Fitting a minibinder to a PAS domain surface

A surface that mixes oily and charged groups poses an awkward chemical problem. Burying nonpolar side chains is generally favorable, but any polar group buried alongside them gives up its water and needs a new partner. The target here, a PAS domain S-box protein from Shouchella clausii, offers such a site, with largely nonpolar strands bordered by loops that carry charges.

The target sequence is: MYRIDLHGNIVDLNDKFMQVTGYKQEDALGKSILTYVQPDDHERLRWKLEQVKLTRRAHQCNQVRINHRYGDRVIVNCASVPIIIDNELVGITGYATNITKY

The starting binder, a helical protein of 93 residues, is: DVSNFDENFEELFELFEDLPENFSDDDKKDFLRQFQSFFQFFLRRLKKSGKLKDEKKFQRDVEEQRDLMKEVFGEDFADFFAFYMEMLLKMMQ

A model of the two together, with the target as the first chain:
């Protein structure tokens, strides 16, 4: 599970992030989620996050390539939902499934 | 300020017994901590907006978020979110 702000910056990650990617959670907080995404996937992921914000619905972004600290990339399927309070979009939360070995 | 909720959260989560498919026990515990953090964030934003005093608006916001979360996290977890948020509202009245 992850949580990002409306600018795409990481505000919360779990222990699974470090286990999968080798990056420390404390170093990732406050950075753009795109920092950890391979450049070829940047526009596709950015577009999907914009769809979450514009449509206010759940959206999936499959086969996103995440950088690994030691060089071996990690492939995930992401599903994101908006966080809406008092009809105001206040953030995005979601869930990533590691599909690298498939 | 939410330590009492931590004990209640685990106890209530066990009542729902159904967890997202393909989770190991370690994954379940990690997932539980993340959701607890999210629930506390959602509650703090509702407190800040003054919605805790308007039960109808609180319930509407919770139900709308439940429906969104159901698509990604599954029905049982979404129902647990709504149940836990309602319990927190009652405890704060």
């Amino acid at each position: 599970m992850y949580r990002i702000d409306l600018h795409g910056n990481i505000v919360d990650l779990n222990d699974k992030f470090m286990q999968v990617t080798g990056y420390k959670q404390e170093d990732a907080l406050g950075k753009s989620i795109l920092t950890y995404v391979q450049p070829d996937d940047h526009e596709r992921l950015r577009w999907k996050l914009e769809q979450v914000k514009l449509t206010r619905r759940a959206h999936q972004c499959n086969q996103v390539r995440i950088n690994h600290r030691y060089g071996d990339r990690v492939i995930v399927n992401c599903a994101s939902v908006p966080i809406i309070i008092d009809n105001e979009l206040v953030g995005i939360t979601g869930y990533a499934t590691n599909i690298t070995k498939y | 300020d939410v330590s009492n909720f931590d004990e209640n959260f685990e106890e209530l989560f066990e009542l729902f017994e159904d967890l997202p498919e393909n989770f190991s026990d370690d994954d379940k515990k990690d997932f539980l901590r993340q959701f607890q953090s999210f629930f506390q964030f959602f509650l703090r934003r509702l407190k800040k907006s003054g919605k805790l005093k308007d039960e109808k608006k609180f319930q509407r916001d919770v139900e709308e978020q439940r429906d969104l979360m159901k698509e990604v996290f599954g029905e049982d977890f979404a129902d647990f979110f709504a149940f836990y948020m309602e319990m927190l509202l009652k405890m704060m009245q």

All structures and binding outcomes here come from computation, and none has been measured. Each variant is made from the best design so far, called the parent, and compared with it. Substitutions always refer to the binder, whose second and third helices face the target.

In the D61I variant, the predicted interaction with the target is strengthened. Binder D61, in the third helix, lies against target I85 and hydrogen bonds to the backbone of target D86. Isoleucine gives up that bond but rests against both residues. A nonpolar side chain probably suits the neighboring isoleucine better, and it also removes a negative charge near an aspartate. D61I is carried forward.

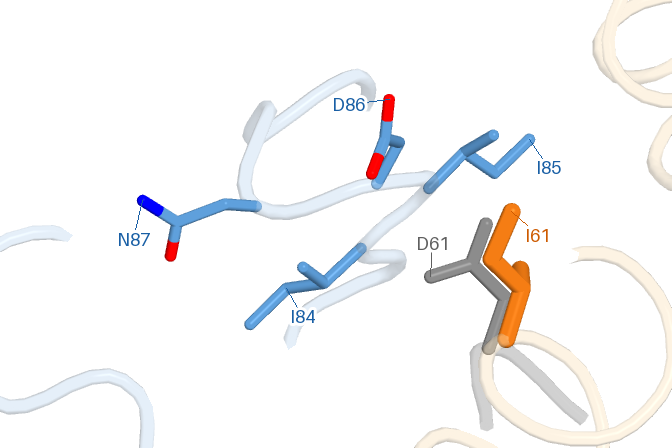
D61I is shown with target I84, I85, D86 and N87, with the old side chain in gray, the new one in orange and target residues in blue. Each close-up shows one of several predicted models, with close polar atoms joined by dashes; the discussion ignores those that don't recur across predictions.

Introducing S37N, F42M and R45L into the second helix lowers the binder's predicted affinity. Binder S37 hydrogen bonds to target D12, whereas asparagine only grazes target R3 and D12. Methionine at 42 still meets target I83 and I85, and leucine at 45 still meets target I85 and V90. The lost hydrogen bond is a plausible cause, although either of the other changes could contribute. The parent stays.

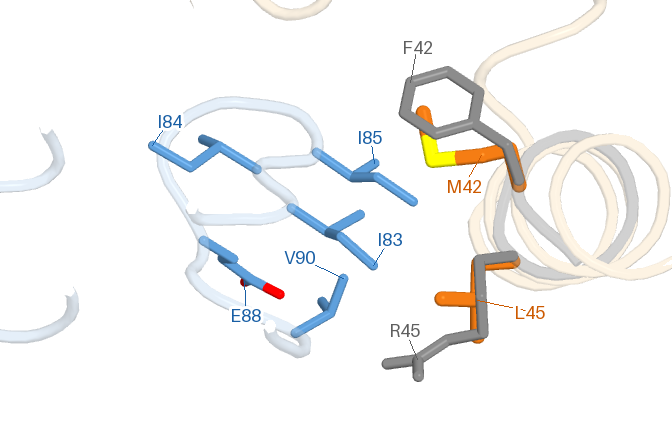
R45L and F42M are shown with target I83, I85, E88 and V90.

With L68V in place, the binder is predicted to underperform the parent. Leucine reaches from the third helix to target P82 and I84, but valine touches only the proline. Both side chains are nonpolar, so the likely problem is reach, since valine is a carbon shorter. L68 is retained.

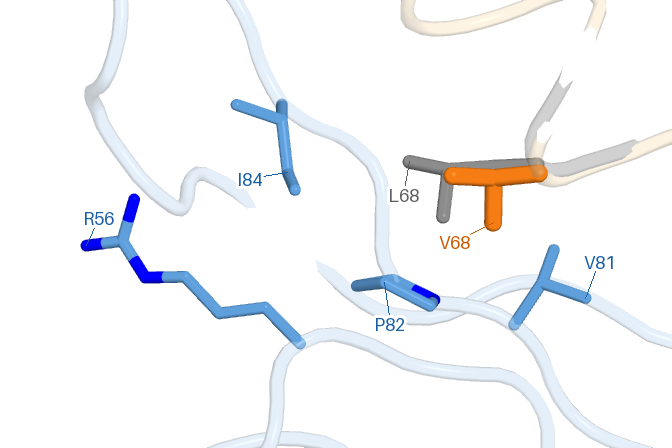
L68V is shown with target V81, P82 and I84.

The R33N, Q34W and F73S substitutions together reduce predicted affinity. In the parent, binder R33 only skims the target, Q34 hydrogen bonds to target N14 and the backbone of target M1, and F73 covers target M1, G94 and Y95. The variant cannot be placed reliably, so its new contacts are unknown. Losing an aromatic ring and crowding a polar site with tryptophan are both possible explanations. The set is discarded.

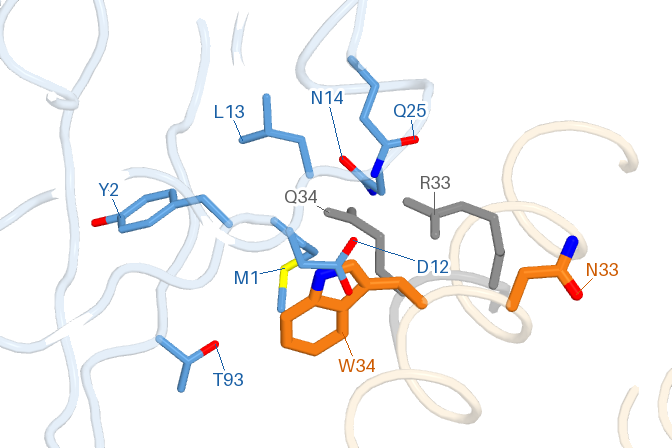
Q34W and R33N are shown with target M1, D12, L13 and N14.

In the R33H variant, the predicted interaction is preserved. The arginine's light contacts with target D12, L13, N14 and Q25 disappear, and histidine finds no lasting partner. Binder Q34 also loses its hydrogen bond to target N14. Neither feature appears essential, but with no gain the parent stands.

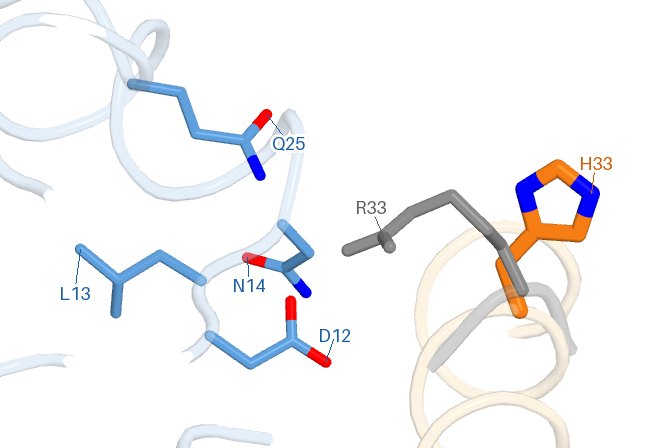
R33H is shown with target D12, L13, N14 and Q25.

Introducing D27M and Q34S keeps predicted affinity about level. Methionine abandons the salt bridge between binder D27 and target K16. Serine still touches target M1 but lacks the glutamine's hydrogen bonds. Such polar contacts may be worth little because water competes well for the same groups. Neither substitution is kept.

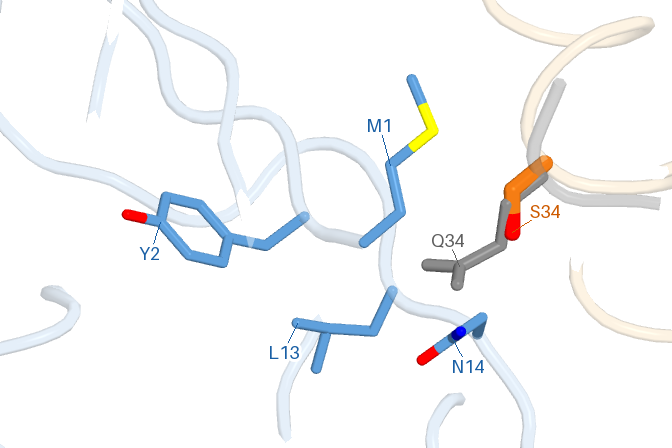
Q34S is shown with target M1, L13 and N14.

With D27E and F31M in place, the binder is predicted to outperform the parent. Glutamate only brushes target K16 and Q19, where aspartate makes a salt bridge to the lysine, and methionine loses the phenylalanine's contact with target Y95. Elsewhere, binder F73 gains contact with target T93. A small resettling of the interface might help, but the local contacts do not explain the gain. Both substitutions enter the parent.

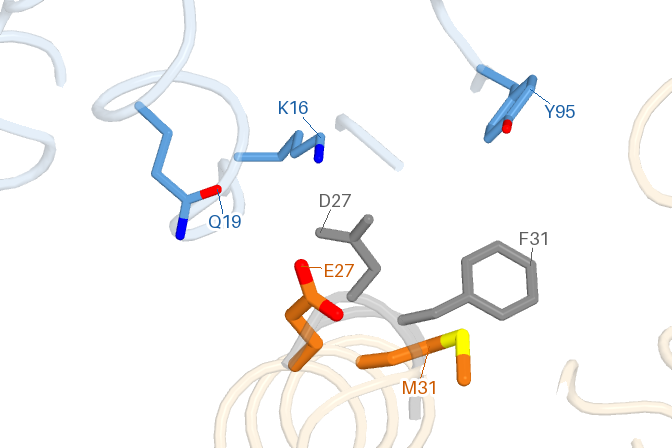
D27E and F31M are shown with target K16, Q19 and Y95.

The F38L substitution is neutral with respect to predicted affinity. Leucine meets target M1 and I83 just as phenylalanine does, suggesting that this second-helix position needs nonpolar bulk more than a ring. Binder E71 and V72 gain hydrogen bonds at target A58 and Y95, respectively, without a net benefit. F38 stays.

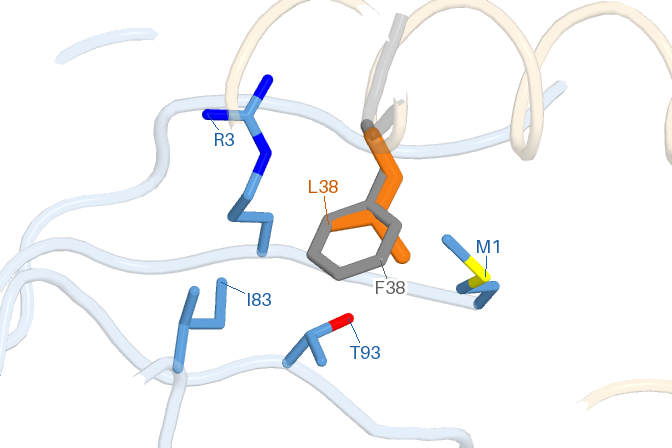
F38L is shown with target M1, R3, I83 and T93.

In the variant carrying F41W, R45E and S49R, the predicted interaction is strengthened. Tryptophan keeps the phenylalanine's contacts with target R3, I83 and V90. In the parent, binder R45 lies across target I85 and V90 and pairs with target E88. Glutamate at 45 hardly reaches the target, but arginine at 49, replacing a serine that just grazes target I85, takes over all those contacts. The arginine has in effect moved one helical turn, perhaps to a better angle, though no substitution can be credited alone. All three are carried forward.

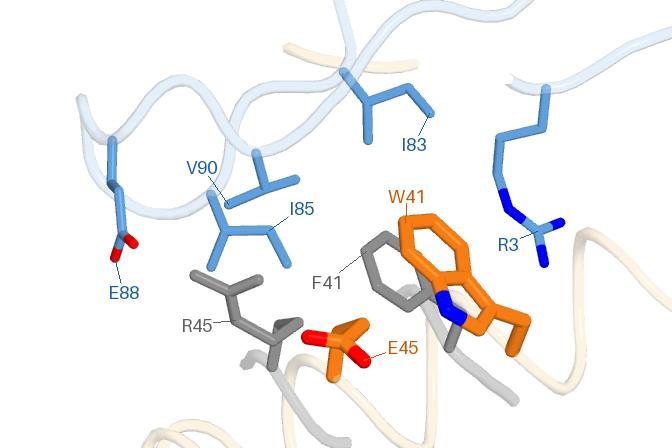
F41W and R45E are shown with target R3, I83, I85, E88 and V90.

Introducing F77V leaves predicted affinity essentially unchanged. This position is in the binder's fourth helix, and neither side chain makes steady contact with the target, which probably explains the indifference. The parent is unchanged.

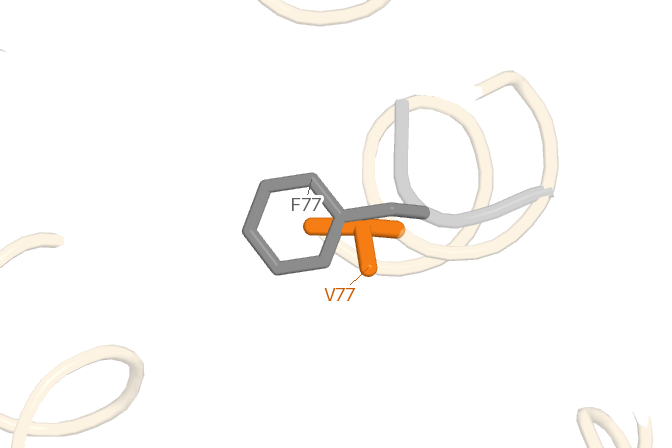
F77V is shown, with no target residue close enough to be drawn.

With M69F in place, the binder matches the parent in the prediction. Methionine in the third helix just reaches target V81, while phenylalanine rests on target V81 and T93. Binder Q65, however, loses contact with target I83, so the gain may be offset nearby. M69 remains.

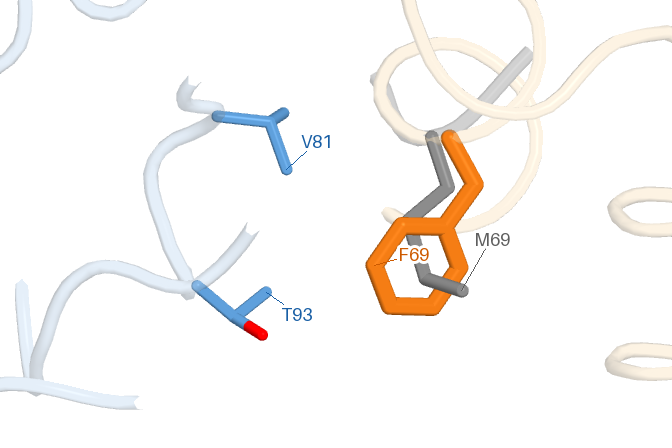
M69F is shown with target V81 and T93.

The E27N, E45K and I61V substitutions reduce predicted affinity. Binder E27 forms a salt bridge with target K16 in the current parent, and asparagine loses it. Lysine at 45 sits more closely against target I85, while valine at 61 keeps target I85 but no longer reaches target D86. Since an earlier variant tolerates losing the K16 bridge, suspicion falls more on the shortened side chain at 61 or the charge reversal at 45. None is adopted.

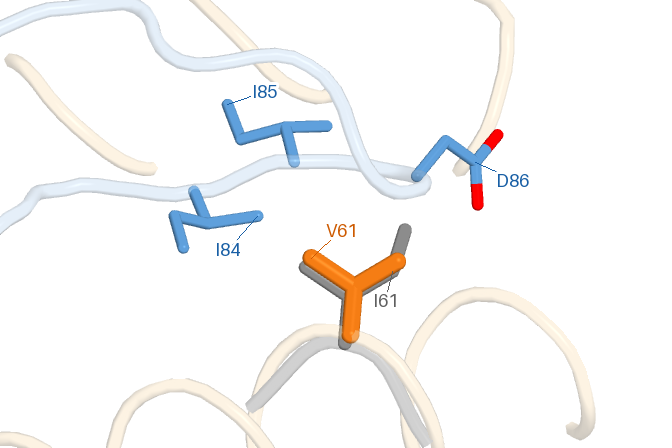
I61V is shown with target I84, I85 and D86.

In the variant carrying D30Q, W41F and V72A, the predicted interaction is strengthened. Binder D30 hydrogen bonds to the backbone of target D15 and K16, but holds its negative charge close to that aspartate. Glutamine removes both the bonds and the repulsion. Phenylalanine at 41 keeps the same partners as tryptophan, and alanine at 72 largely withdraws from target A79, V81 and Y95.

Elsewhere, binder F35 gains target Y95, S37 hydrogen bonds to target D12, and E45 settles against target I85, while E27 loses target K16 and Q34 loses target M1. Relief of the repulsion may help, but its effect cannot be separated from the rest. This variant becomes the parent.

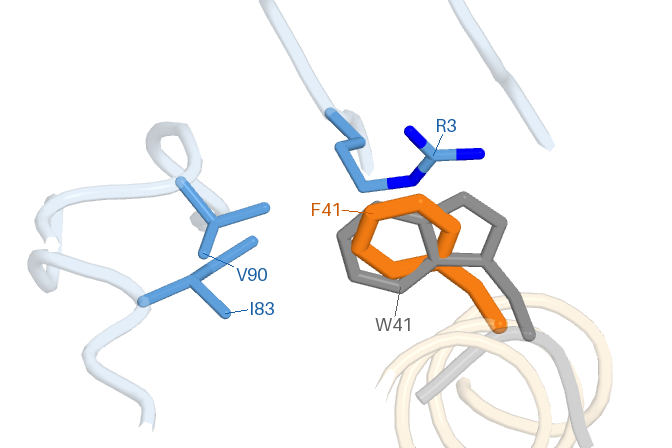
W41F is shown with target R3, I83 and V90.

Introducing R49H, K51N and F73W lowers predicted affinity. Binder R49 and K51, the latter in a loop, form salt bridges with target E88 and D86, respectively, and their shorter replacements make only faint contact. Tryptophan at 73 keeps the ring's contacts and adds target T93 and a hydrogen bond to the backbone of target A79. The lost charge pairs plausibly outweigh those additions, and the parent stays.

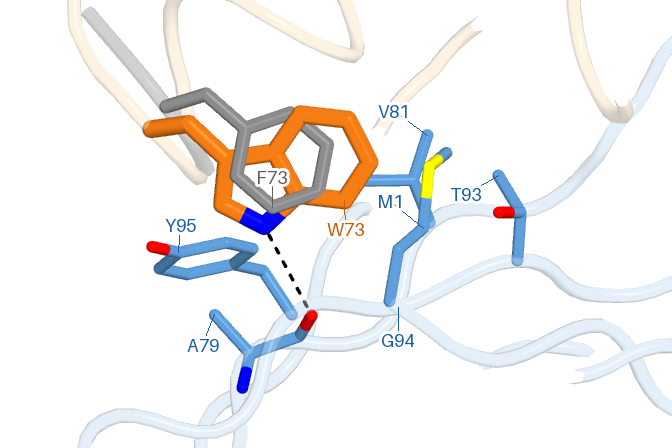
F73W is shown with target A79, V81, T93, G94 and Y95.

With S37W, F38Y and Q65W in place, the binder is predicted to fall far below the parent. In the parent, binder S37 hydrogen bonds to target D12, F38 lies against target I83 and T93, and Q65 hydrogen bonds to the backbone of target P82 and I84. No dependable placement emerges for the variant, so any explanation is tentative. The tryptophans may be too bulky for these polar positions, and tyrosine may bury an unpaired hydroxyl. The set is dropped.

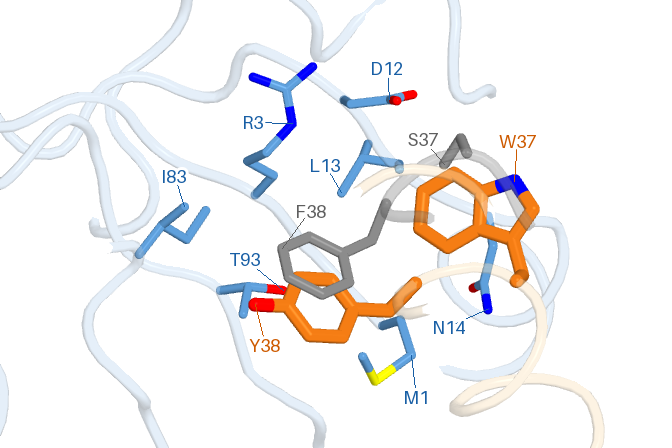
F38Y and S37W are shown with target M1, R3, D12, I83 and T93.

The S37N, R49W and A72R substitutions greatly reduce predicted affinity. The binder adopts a different pose in which none of the new side chains holds a steady contact. Its S37 bond to target D12 is gone, as are the R49 contacts with target I85 and E88. Arginine at 72 would also bring a large charged group toward nonpolar target A79 and V81, which may disfavor the original pose. The parent is retained.

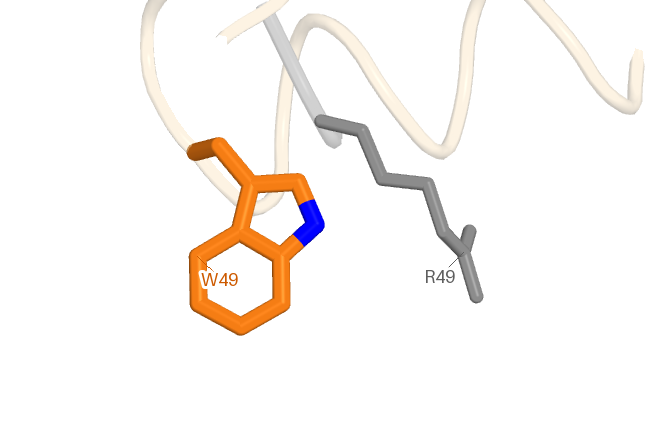
R49W is shown with the old binder laid onto the new pose and no target residue close enough to be drawn.

The best design overall is the variant made with D30Q, W41F and V72A. Relative to the start it carries D27E, D30Q, F31M, R45E, S49R, D61I and V72A. It is predicted to bind far better than the starting binder, and its interface is modelled with confidence.

Its sequence is: DVSNFDENFEELFELFEDLPENFSDDEKKQMLRQFQSFFQFFLRELKKRGKLKDEKKFQRIVEEQRDLMKEAFGEDFADFFAFYMEMLLKMMQ

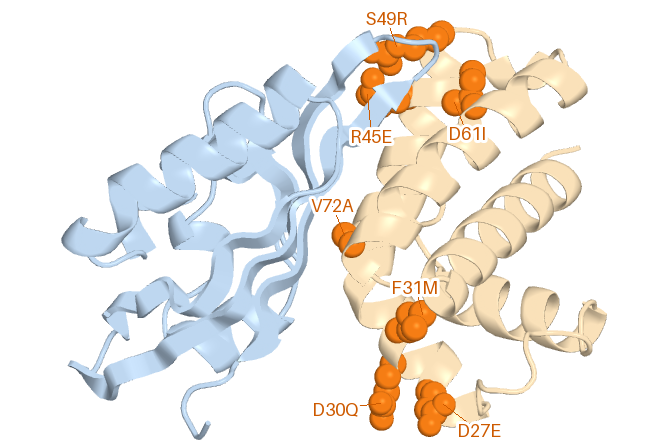
The whole final complex is shown with the target in pale blue, the binder in pale orange and side chains that differ from the start as orange spheres.

The predictions favor nonpolar coverage of the target's strands, especially I83, I84 and I85, by binder F38, F41, F42, L46, I61 and L68. Single substitutions give the firmest evidence: isoleucine is preferred to aspartate at 61, leucine is preferred to valine at 68, and leucine can stand in at 38. Binder F35 and F73 extend the coverage to target Y95.

Around this core, the predictions favor long positive side chains at binder 49 and 51 for target E88 and D86, a small hydrogen-bond donor at 37 for target D12, and glutamine at 65 for the target backbone, although these preferences rest on combined changes. Binder positions 33 and 77 appear tolerant. The changes to avoid are shortening the side chains that reach target I84 and D86 and, more tentatively, placing acid beside acid, removing the ring at 73, or putting bulky groups at 37, 65 and 72.